Mutating a nanobody against a bacterial acyl-CoA thioesterase

The target is an acyl-CoA thioesterase from Pseudomonadota: MDAYGHLNNTLYFRFFEQARVEWIEQLGFPVRSEAESGPVIIHADCTFLIPVNYPATAEVRLYAGRPGRSSLMTWYELYVEGDERMYASGSAKVVWMHVETGKSAPLPDSVRALFPD

The starting binder is a 126-residue nanobody: QVQLVESGGGLVQAGDSLRLSCAASGRSLAIIAMAWFRQAPGKEREFVAAIYWAGGRTYYADSVRGRFTISKDNAKNTVNLRMNSLKSEDTAIYYCAARNYYSFGRRQPESLFQYWGQGTQVTVSS

The target site includes a strand running from A58 to A64, helical residues A19, E22, W23, Q26 and L27, and a hydrophobic patch around L114 and F115. Binder residues A30 in CDR1, and Y102 and F104 in CDR3, form backbone hydrogen bonds with the strand. Numbering is sequential along each chain.

All structures and outcomes here are computed predictions, untested by experiment. Each mutant is made from the baseline, the best design so far, and replaces it only by improving on it.

The first mutant combines L29S and F104M. Binder L29 lies against target Y63 and W75, and F104 against target A19, E22 and W23. Should both mutations be adopted, the target is predicted to be held about equally tightly. S29 gives up the aromatic contacts, while M104 keeps the backbone bond to target V60. A new hydrogen bond from binder Y102 to target E22 may help compensate.

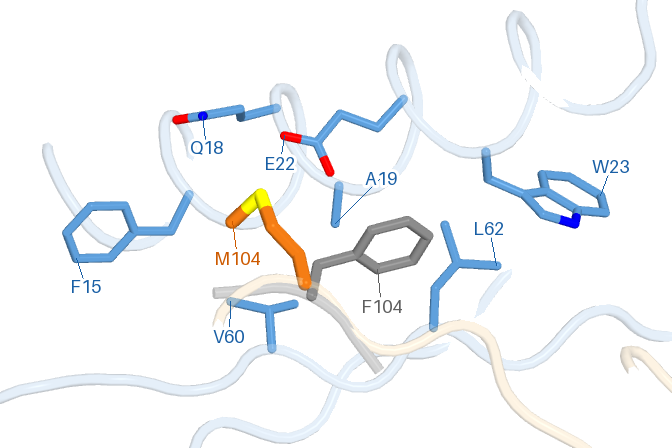
F104M near target A19, E22 and W23, with the old side chain gray, the new one orange and the target blue. Throughout, dashed lines are the polar contacts of just the one model drawn; the description keeps to bonds found in a majority of the models.

A30I enlarges an alanine nestled among target A64, L114 and F115. With this mutation, the nanobody is expected to bind more loosely. No reliable pose emerges, but a branched side chain probably crowds this spot.

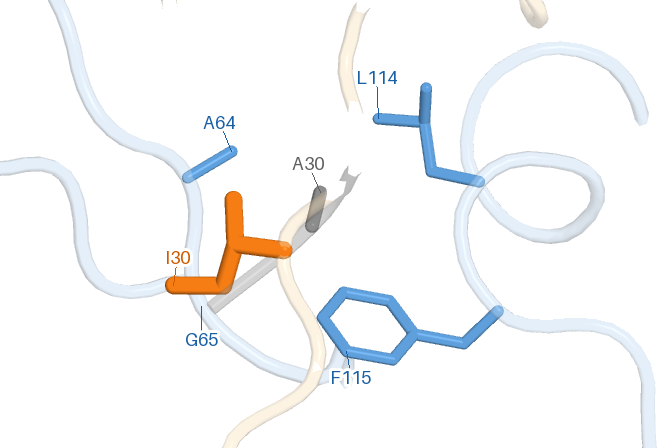
A30I, laid onto the baseline pose, with target A64, L114 and F115.

S103K and G105W alter CDR3, where S103 hydrogen-bonds to target E59 and G105 grazes target T57 and A58. The binder bearing both is predicted to stick about as well as the baseline. K103 forms a salt bridge with E59, but binder F104 loses its helix contacts, perhaps cancelling the gain.

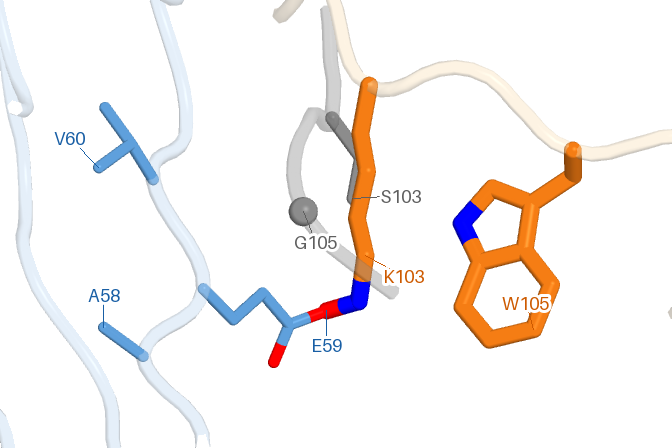
S103K and G105W beside target A58, E59 and V60.

Y102P and S103Q replace that same serine and a tyrosine resting on target W23 and L62. Set against the baseline, this variant is a far weaker predicted binder, and its placement is uncertain. Proline has neither an aromatic ring nor an amide hydrogen, so it could spoil both packing and strand pairing, although glutamine may contribute.

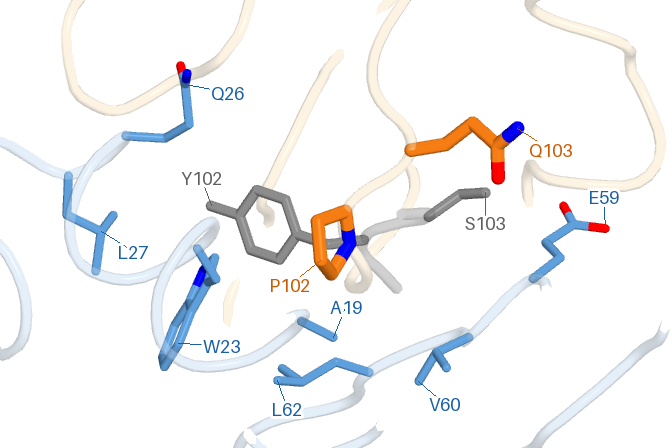
Y102P and S103Q with target W23, E59 and L62.

Y101T removes a CDR3 ring lying on target R61 and Y63, while G105R enlarges the lightly engaged glycine. Should the pair be adopted, the target is expected to be held far more weakly. The complex cannot be placed reliably. Threonine is probably too short to replace the ring, but the two effects are not separated.

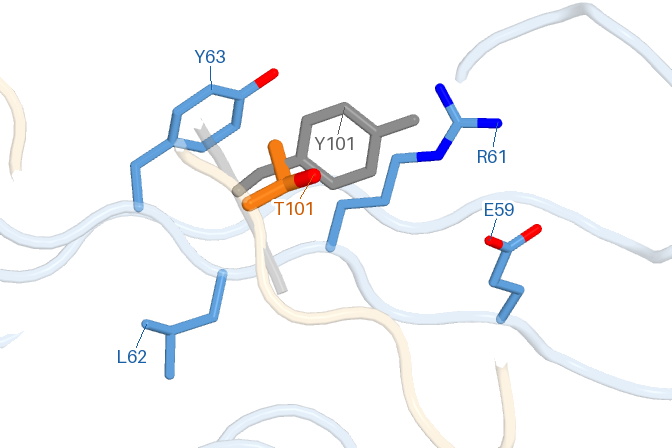
Y101T with target R61 and Y63.

Y52I and G55N change CDR2 residues that have no lasting target contact. With these mutations, the nanobody is predicted to bind more tightly, and both enter the baseline. Neither new residue steadily touches the target, though binder R27 now meets target F115. The benefit may be indirect, through loop shape.

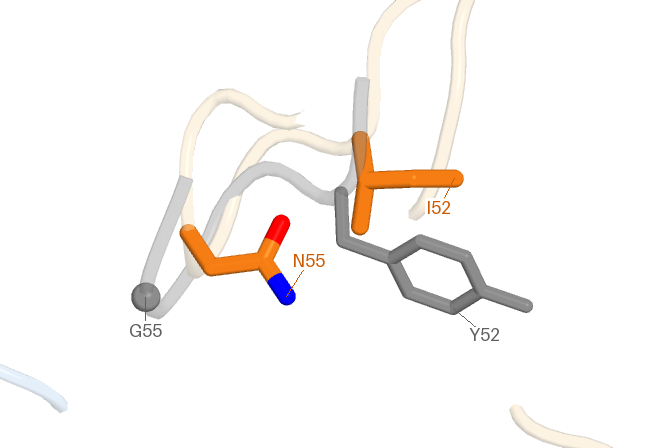
G55N and Y52I, with no target residue near enough to draw.

Next, W53R is paired with G105R. In this baseline, W53 in CDR2 has no steady partner, and G105 still brushes target T57 and A58. The binder bearing both is predicted to stick far worse. It has no dependable pose, and the old contacts do not explain the loss.

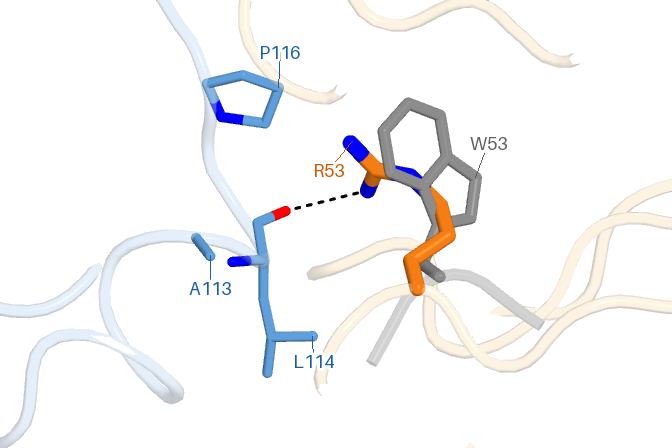
W53R near target A113, L114 and P116.

S103N and R106N change two partners of target E59: the serine hydrogen-bonds to it, and the arginine forms a salt bridge with it while also touching target E81. This variant is computed to be a far weaker binder than the baseline. Its pose is unresolved, but losing a positive charge beside two glutamates is a plausible cause.

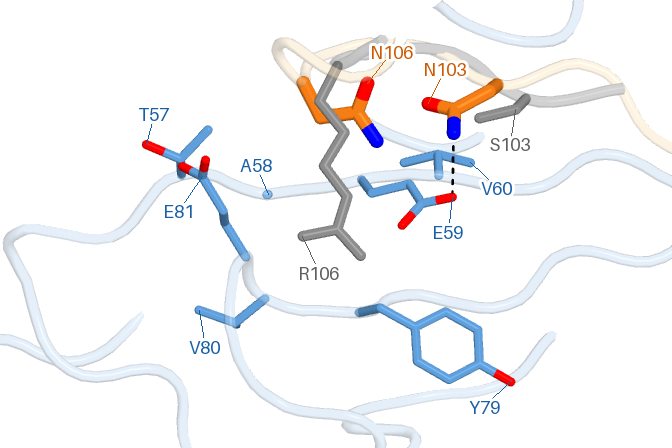
R106N and S103N with target E59 and E81.

L29F, N100T, F104S and G105R come together. Binder L29 and N100 touch target Y63, L29 also meets target W75, F104 leans on the helix, and G105 skims the strand. Should all four be adopted, the target is predicted to be held more tightly, so they join the baseline.

F29 stays on Y63, while T100 only brushes it. S104 gives up the helix but keeps its backbone bond to target V60 and adds a side-chain bond to that backbone, as binder Y102 reaches target A19. R105 lies against target E59 and E81, and binder R107 takes over the salt bridge from R106. Better strand bonding and charge matching may explain the gain, though no single mutation can be credited. G105R, present in two earlier losses, is evidently acceptable in this setting.

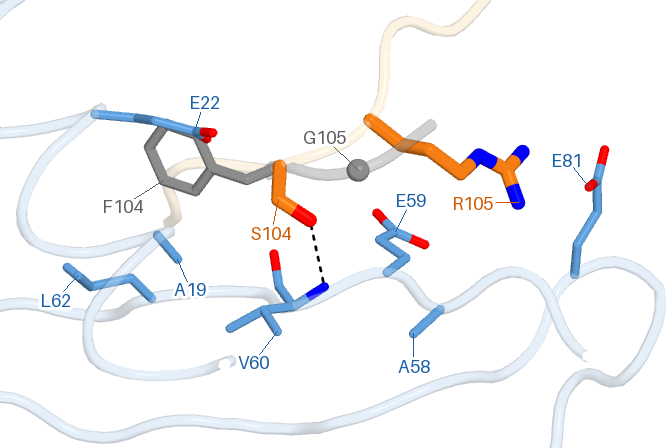
F104S and G105R with target E59, V60 and E81.

Another mutant carries F29I, A30Y, W53L and Y101R. F29 and Y101 share target Y63, A30 and W53 share target L114, and W53 now bonds to the backbone of target A113. With these mutations, the nanobody is expected to bind far more loosely. No trustworthy pose results; crowding at position 30 and loss of the Y101 ring are likely suspects.

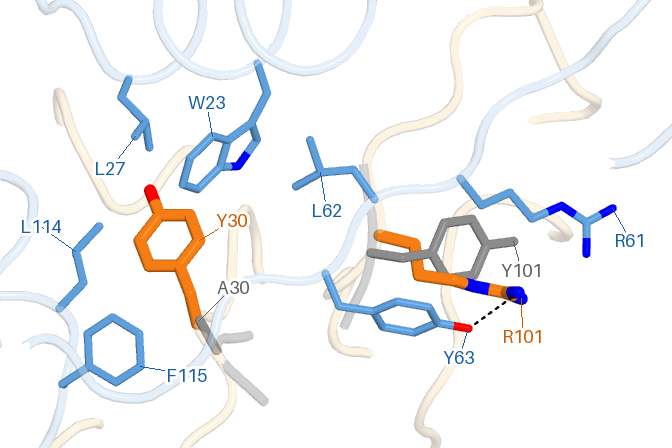
A30Y and Y101R with target R61, Y63, L114 and F115.

S111D changes a CDR3 serine with no regular target contact. The binder bearing it is predicted to stick better than the baseline, and the mutation is kept. D111 makes no steady contact either, but binder R107 no longer sits close to the like-charged target R61. The aspartate may help orient this arginine-rich loop.

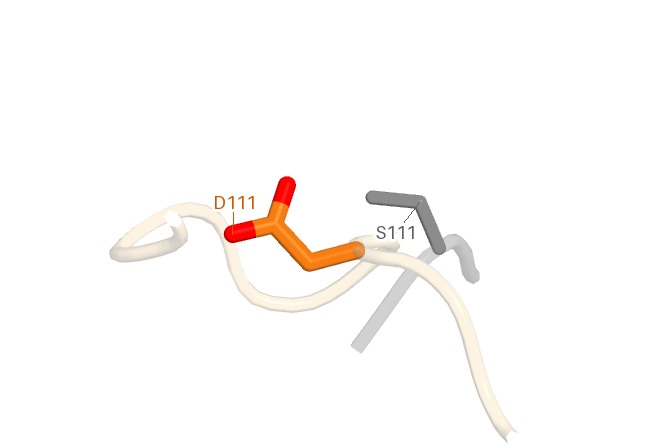
S111D, with no target residue near enough to draw.

A54T, S103V, S104Y and R105K alter residues that touch, respectively, target L27, E59, V60 and the stretch from T57 to E59. Set against the baseline, this variant is a far weaker predicted binder. T54 stays on L27, Y104 reaches the helix and K105 pairs with target E81. However, the side-chain hydrogen bonds from positions 103 to 105 vanish, and binder Y102 leaves target A19. Added bulk seems a poor exchange for those interactions.

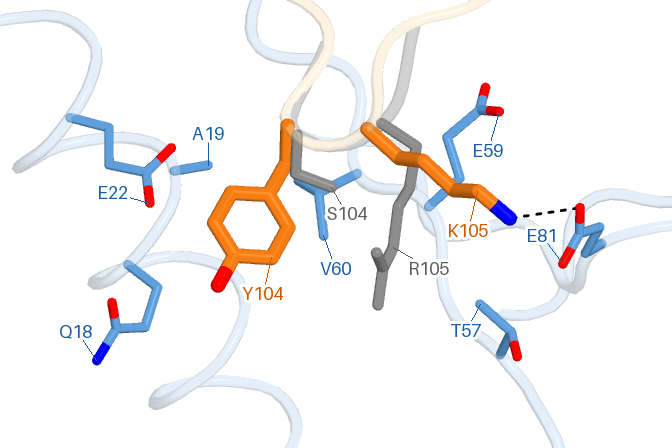
S104Y and R105K with target A19, E22, V60 and E81.

I32G, Y101R, Y102W and R106E are made together. Binder I32 touches target W23, Y101 covers target R61 and Y63, Y102 spans helix and strand, and R106 again pairs with target E59. Should these be adopted, the target is expected to be held far more weakly. Without a reliable pose, lost packing and repulsion between E106 and E59 remain conjectures.

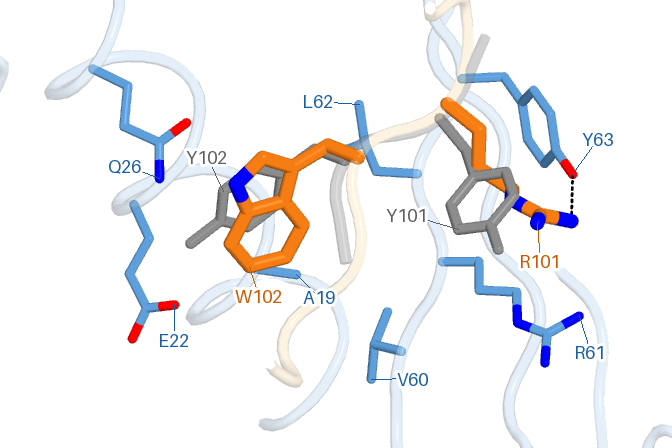
Y102W and Y101R with target E22, R61 and Y63.

Y101V and S103D replace the ring on target R61 and Y63 and the hydroxyl bonded to target E59. With this pair, predicted binding is far looser, and the geometry is unclear. Valine probably covers too little surface, and aspartate would face another negative charge.

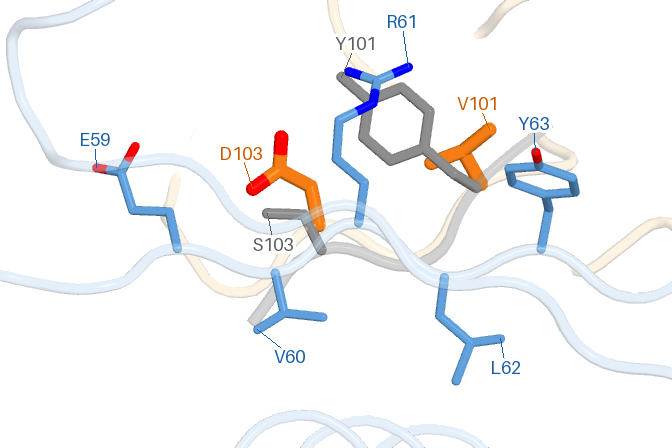
Y101V and S103D with target E59, R61 and Y63.

A30P and S104L change residues whose backbones bond to target A64 and V60, respectively. The binder bearing both is predicted to stick far worse than the baseline. It finds no convincing pose, perhaps because proline cannot donate a backbone hydrogen bond and leucine lacks serine's hydroxyl.

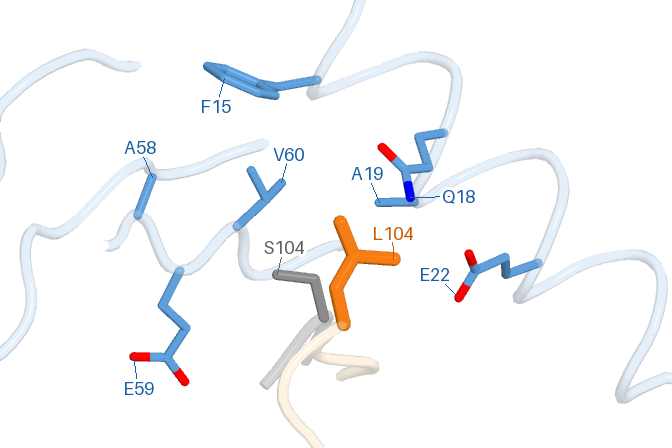
S104L among target A19, E22 and V60.

R99V and L112S alter CDR3 residues without persistent target contacts. Set against the baseline, this variant is a stronger predicted binder, and both mutations are carried forward. Neither new residue engages the target steadily. Binder R105 gains a salt bridge with target E81, although binder R107 again approaches target R61, suggesting that the loop has shifted.

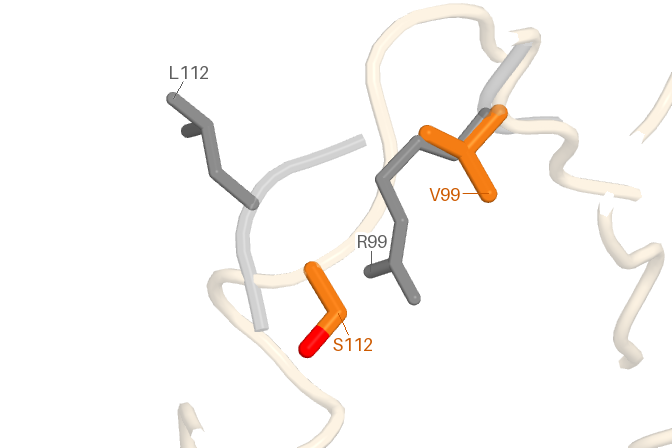
R99V and L112S, with no target residue near enough to draw.

S28D changes a CDR1 serine that grazes target G65 and F115, and Q114N a CDR3 glutamine with no steady partner. Should both be adopted, the target is predicted to be held more weakly. The new residues make only glancing contacts, and binder A54 loses its hold on target L27, but the cause is unclear.

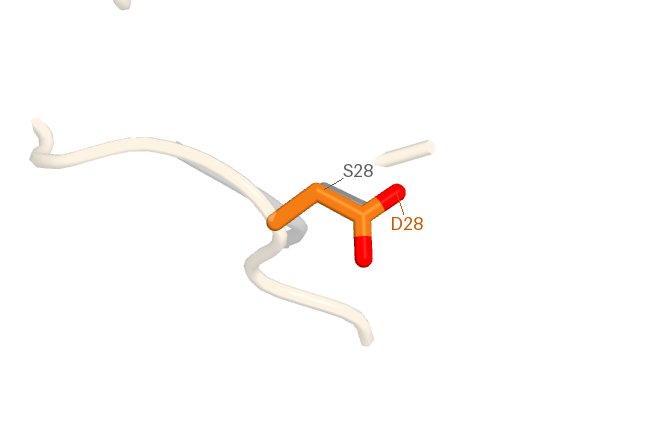
S28D, with no target residue near enough to draw.

The best design carries L29F, Y52I, G55N, R99V, N100T, F104S, G105R, S111D and L112S. It has a confidently modelled interface and is predicted to bind far better than the starting nanobody.

Its sequence is: QVQLVESGGGLVQAGDSLRLSCAASGRSFAIIAMAWFRQAPGKEREFVAAIIWANGRTYYADSVRGRFTISKDNAKNTVNLRMNSLKSEDTAIYYCAAVTYYSSRRRQPEDSFQYWGQGTQVTVSS

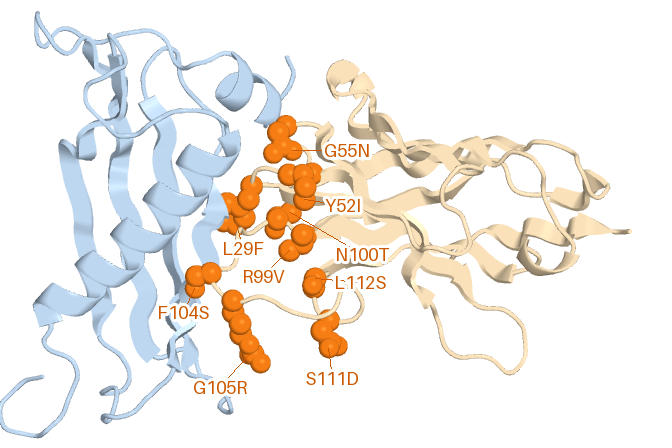
The final complex, with the target pale blue, the binder pale orange and the mutated side chains as orange spheres.

The predictions favor a binder whose backbone at positions 30, 102 and 104 bonds to target A64, L62 and V60. Position 30 suits a small alanine, while aromatic residues at 29 and 101 cover target Y63, and tyrosine at 102 lies along the helix and bonds to target E22. Serines at 103 and 104 supply short hydrogen-bonding side chains, and arginines at 105 and 107 complement target E81 and E59. Loop positions without direct contacts are also worth varying.

The predictions argue against bulk at position 30. With less certainty, because these mutations came in combinations, they also argue against replacing binder Y101, putting proline at the strand-bonding positions, or placing acidic side chains opposite target E59.